Sequence variants of a minibinder against MPT-synthase sulfurylase

The starting design is a 79-residue minibinder that lays its second and third helices against MPT-synthase sulfurylase from Rhodopirellula. All structures and binding effects here are computed, not measured.

Target sequence, possibly one domain of the protein: MIWLSQQFVLWLNRIAPVLGWNRVEDISTEELARRLEQNDPTIVLVDVRSEPERSVSHIPGSISDDEFRSREKEFENRTVVASCTIGGRSWIFAQRCLRRGMKARNYRSGILGWCESGGELVAADGTPTQRVHTHNRFLSAPSGYESATSQHTPASKASE

Starting design: SLLATAQAAQRNFKVWLKRERAQAKAEGSDGEMGRELHDMQEWQFNKAYNYFLRLRREGAPEATIREAAMALVMFYIFR

Along binder helix 2, E32 and E36 form salt bridges with target R69 and R96. Binder M40, Q41 and Q44 gather around target I92, and binder W43, Q44 and K47 around target W21, while binder Y51 covers a nonpolar patch. Helix 3 lies across target F8 and W11, and the binder's tail reaches the target loop around H135.

Computed for M74I: weaker binding than the starting design. In helix 3, binder M74 rests against target L4 and F8. The variant cannot be placed reliably, so its contacts are unknown, but branched isoleucine may fit less easily than flexible methionine. The start remains the running best.

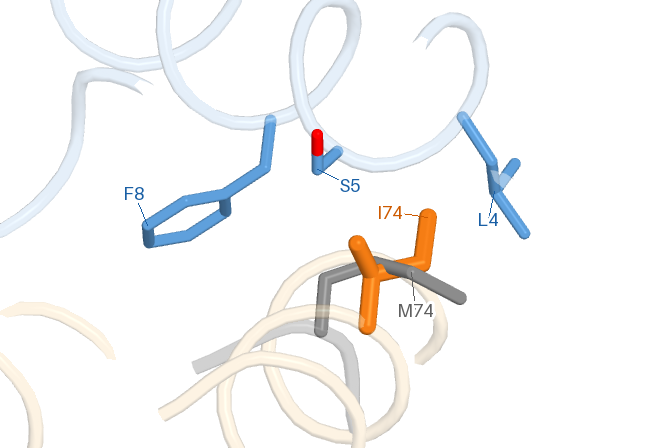
M74I beside target L4, S5 and F8, with the old side chain gray, the new one orange and target residues blue. Here and below, any dashes link polar atoms that lie close in one sampled model; a bond that most other predictions lack is treated as absent in the text.

M74R is a large predicted loss for binding, and is dropped. No dependable arrangement of the complex emerges. A charge is probably unwelcome beside target L4 and F8, though the isoleucine result suggests that being nonpolar is not enough.

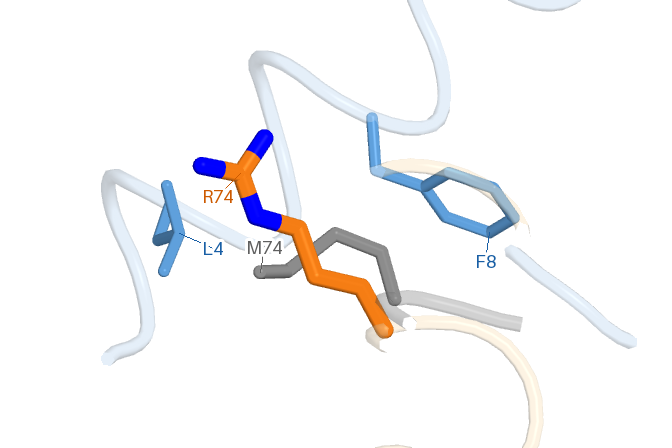
M74R laid onto the earlier pose, with target L4 and F8.

For E36D with R54G, both in helix 2, predicted binding worsens sharply. Binder E36 lies along target R96 and pairs with its charge, whereas binder R54 only grazes target V18. Aspartate may be too short for that pairing, and glycine may loosen the helix. The variant's placement is uncertain, the effects cannot be separated, and neither change is kept.

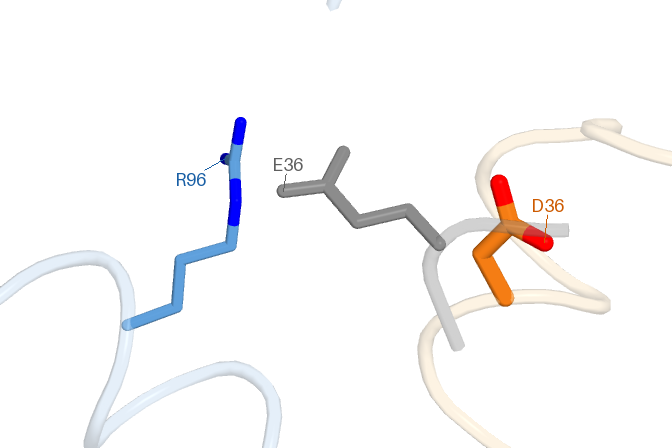
E36D laid onto the earlier pose, with target R96.

Model output for K47W: greatly impaired binding, so lysine stays. In helix 2, binder K47 leans on target W21. A rigid indole might crowd a space that suits a slender chain, although no trustworthy pose confirms this.

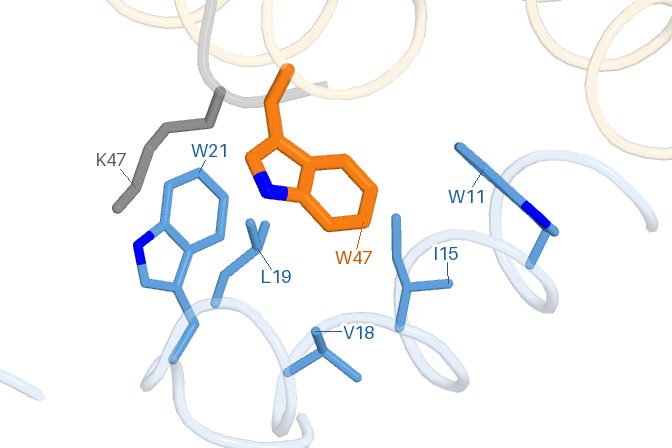
K47W among target W11, I15, V18, L19 and W21.

Computed for Y51H with I77V: much weaker binding, with the binder's position unresolved. Binder Y51 covers target W11, I15, V18 and L19. In helix 3, binder I77 touches target F138 and makes a backbone hydrogen bond to target N136. Both replacements offer less nonpolar surface, so either could be responsible, and both are discarded.

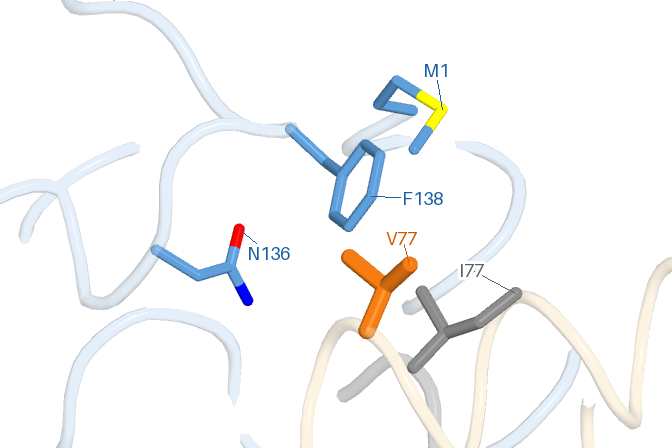
I77V near target M1, N136 and F138.

K47L is a predicted loss for binding, milder than with tryptophan, and is not kept. Whether leucine preserves the contact with target W21 is unclear because the pose is unreliable. Both results suggest that lysine's flexibility or charge is worth more here than added hydrophobicity.

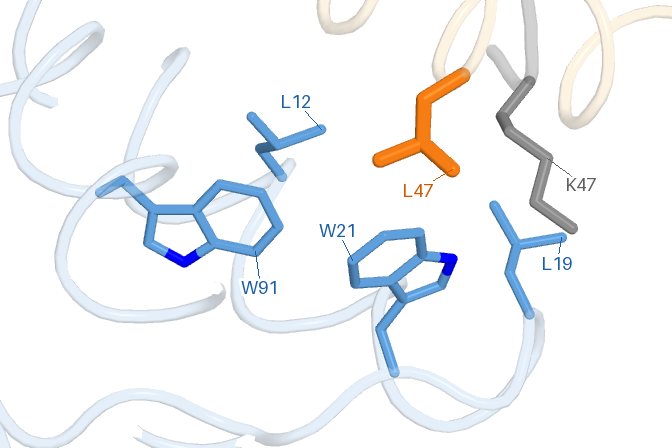
K47L with target L12, L19, W21 and W91.

With M33N and L37Q in helix 2, predicted binding holds about level. Binder M33 contacts target D65, R69 and F93; asparagine stays against target R69 and hydrogen-bonds to target D65 and R96. Binder L37 has no steady partner, and glutamine only skims target R89, I92, F93 and R96. Binder K47 also gains contact with target L19, including a hydrogen bond to its backbone. New polar bonds may simply offset lost nonpolar contact. The start is still the running best.

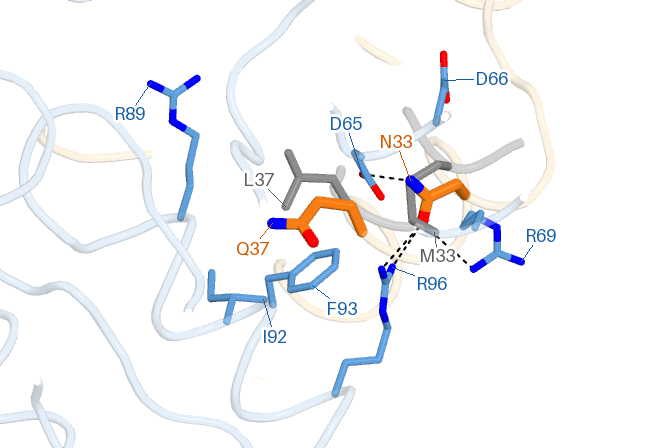
M33N and L37Q with target D65, R69, R89, I92, F93 and R96.

Model output for M40R: severely impaired binding, so methionine is retained. Binder M40, in helix 2, nestles against target I92 and R96. The variant has no credible placement, but arginine would plausibly bring its charge up against both a nonpolar side chain and another positive charge.

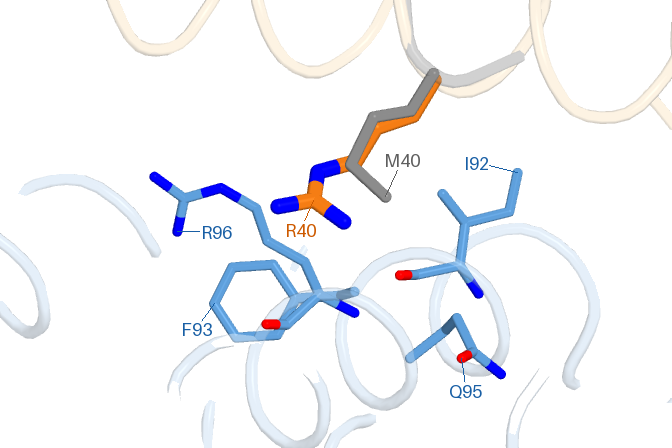
M40R laid onto the earlier pose, with target I92, F93, Q95 and R96.

Computed for R79M: tighter binding. The binder's terminal R79 engages the target through a backbone hydrogen bond to target H135. Methionine settles against target F8, G88 and I92, apparently using a nonpolar site that suits arginine poorly. This variant becomes the running best.

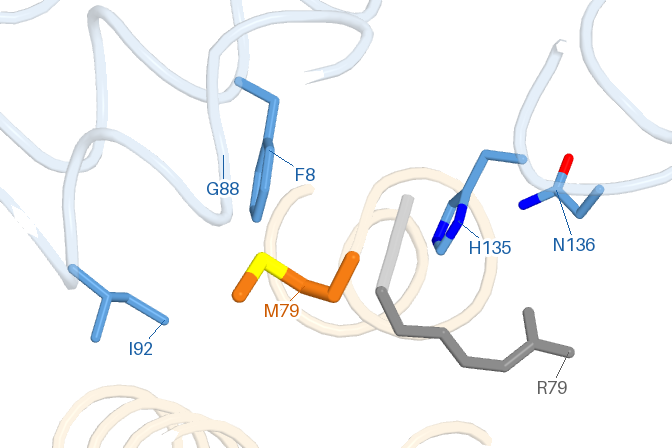
R79M with target F8, G88, I92, H135 and N136.

E36K is a heavy loss for modelled binding, and is rejected. The salt bridge to target R96 gives way to a lysine close to that same arginine. Exchanging attraction for repulsion is the likely cause.

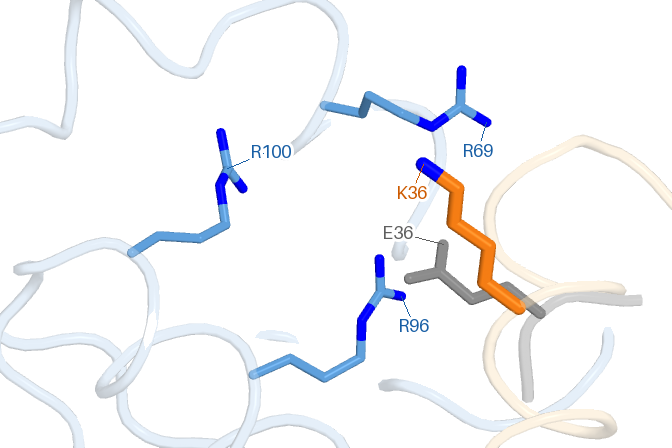
E36K facing target R69, R96 and R100.

For M33R, predicted binding worsens. In the running best, binder M33 touches target D65, R69, F93 and R96. Arginine keeps only target D65 from that group and forms a salt bridge with target D66. The new ion pair seemingly fails to repay the lost contacts, and the change is dropped.

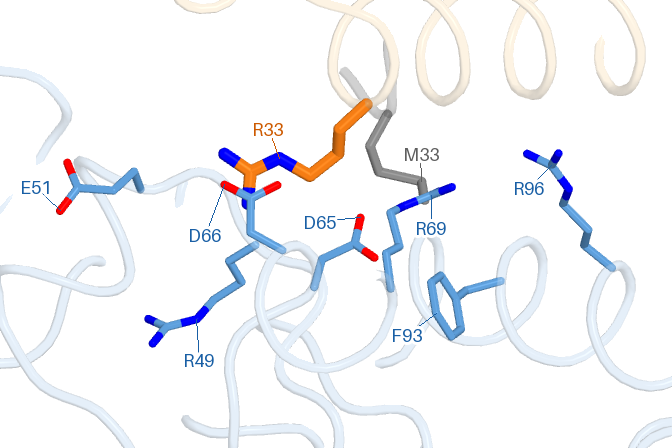
M33R near target D65, D66, R69, F93 and R96.

Model output for M33G with E67Q: impaired binding. Glycine leaves only faint contact with target D65 and R69. In helix 3, glutamine preserves binder E67's contact with target W11 but loses its salt bridge to target R14. Either loss could matter, and the pair is set aside.

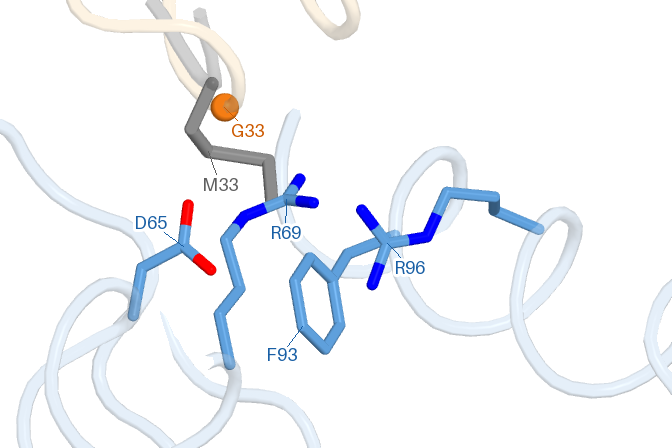
M33G with target D65, R69, F93 and R96.

Computed for R54M with A68L: far weaker binding, and neither is kept. Binder R54 only brushes target V18 and L19, as binder A68 in helix 3 does target W11. Such light contacts do not explain the size of the loss, and the variant's geometry is too uncertain to help.

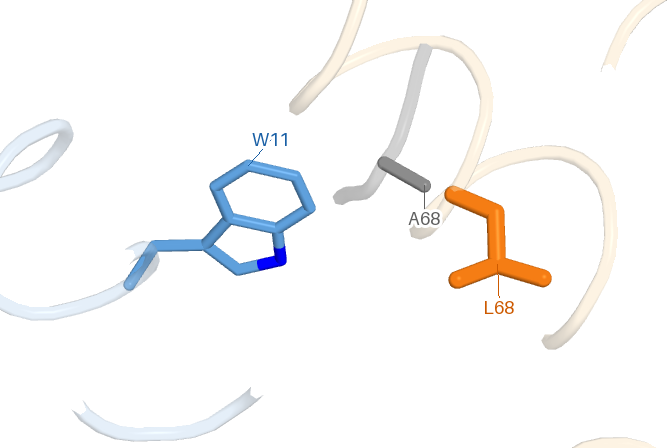
A68L beside target W11.

L37M with Q44L is a large predicted gain for binding, and becomes the running best. Binder M37 keeps leucine's contact with target I92 and extends to target R89. Binder L44 meets the same target residues as glutamine did: L12, W21, W91 and I92. Leucine probably suits this oily pocket better than a polar amide, though neither change is tested alone. Elsewhere, binder A71 gains target F8 and binder M79 a backbone hydrogen bond to target R89, while some contacts fade, including binder M74 with target F8.

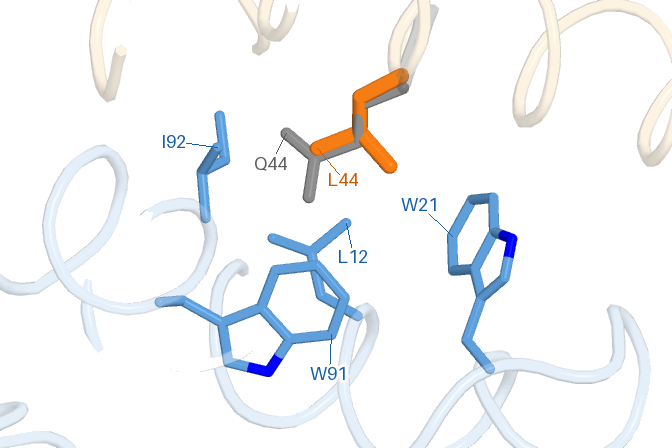
Q44L among target L12, W21, W91 and I92.

With W43E in helix 2, predicted binding improves. Tryptophan rests against target W21; glutamate keeps that contact and adds a hydrogen bond, presumably to the indole NH, which may account for the gain. Binder M40 now reaches target W21 too, while binder K47 shifts from there to target L19 and hydrogen-bonds to its backbone. The change is carried forward.

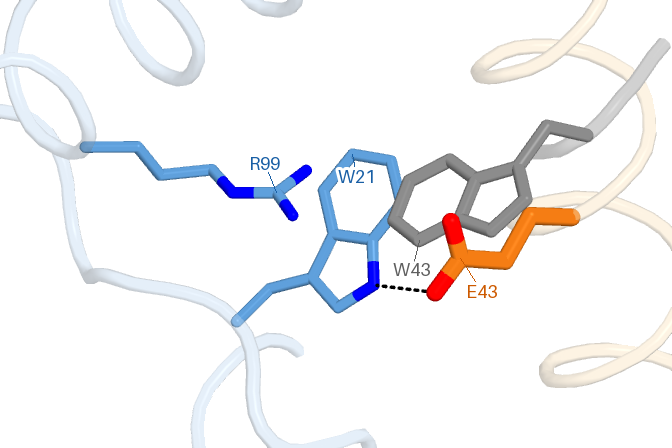
W43E with target W21 and R99.

Model output for M33G with Y76P: improved binding, and both join the running best. Glycine again gives up most of methionine's contact. Near the end of helix 3, binder Y76 grazes target F138, and proline just brushes target N136. These local contacts do not explain the gain. However, binder E36 acquires a salt bridge to target R69 and binder M37 regains target R89, a contact lost with W43E, so the pair may let helix 2 settle differently.

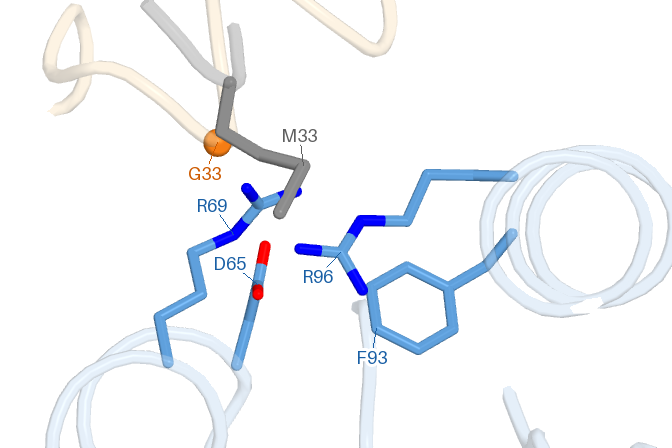
M33G beside target D65, R69, F93 and R96.

Computed for G33N with A68L: weaker binding, so neither is adopted. Asparagine makes fuller contact than glycine with target D65 and R69 and hydrogen-bonds to target D66 and R69, while leucine presses against target W11. Yet binder Y51 loses target W11 and I15, and binder M79 loses its backbone bond to target R89. Leucine may be displacing binder Y51, which would fit both A68L variants, but it is never tested alone.

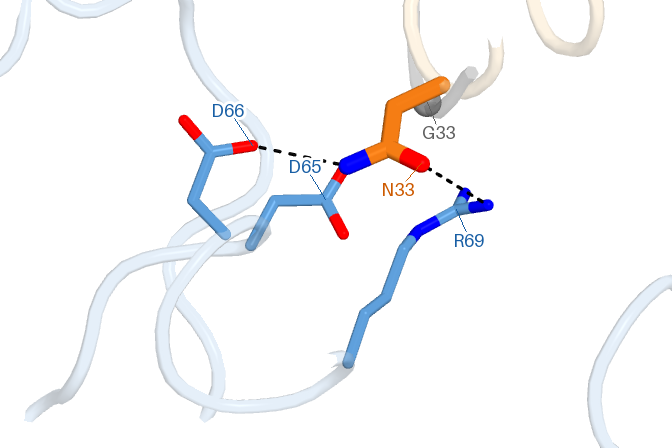
G33N with target D65, D66 and R69.

The overall best carries M33G, L37M, W43E, Q44L, Y76P and R79M. It is predicted to bind far better than the start, and its interface is modelled with confidence.

Final design: SLLATAQAAQRNFKVWLKRERAQAKAEGSDGEGGREMHDMQEELFNKAYNYFLRLRREGAPEATIREAAMALVMFPIFM

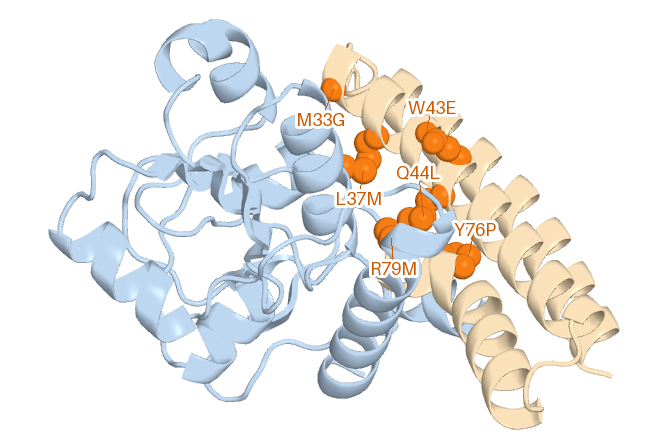
The whole final complex, with the target pale blue, the binder pale orange and side chains that differ from the start as orange spheres.

The predictions favor a binder with a nonpolar core and acidic flanks. Binder M37, M40 and L44 surround target I92, with leucine also meeting target L12, W21 and W91. Binder Y51 covers the patch from target W11 to L19, and binder A71, F75, F78 and M79 enclose target F8. On the flanks, binder E36 pairs with target R69, R96 and R100, binder E43 with target R99 and W21, and binder E67 with target R14. The tail's backbone bonds to target H135 and N136.

Among the binder residues tried, the predictions prefer lysine at 47 and methionine at 74, while position 33 can do without a side chain, at least alongside P76. They disfavor positive charge at 36, 40 and 74, and bulky nonpolar replacements at 47. Less certainly, since the evidence comes from paired changes, they also argue against enlarging binder A68 or shrinking binder E36 and Y51.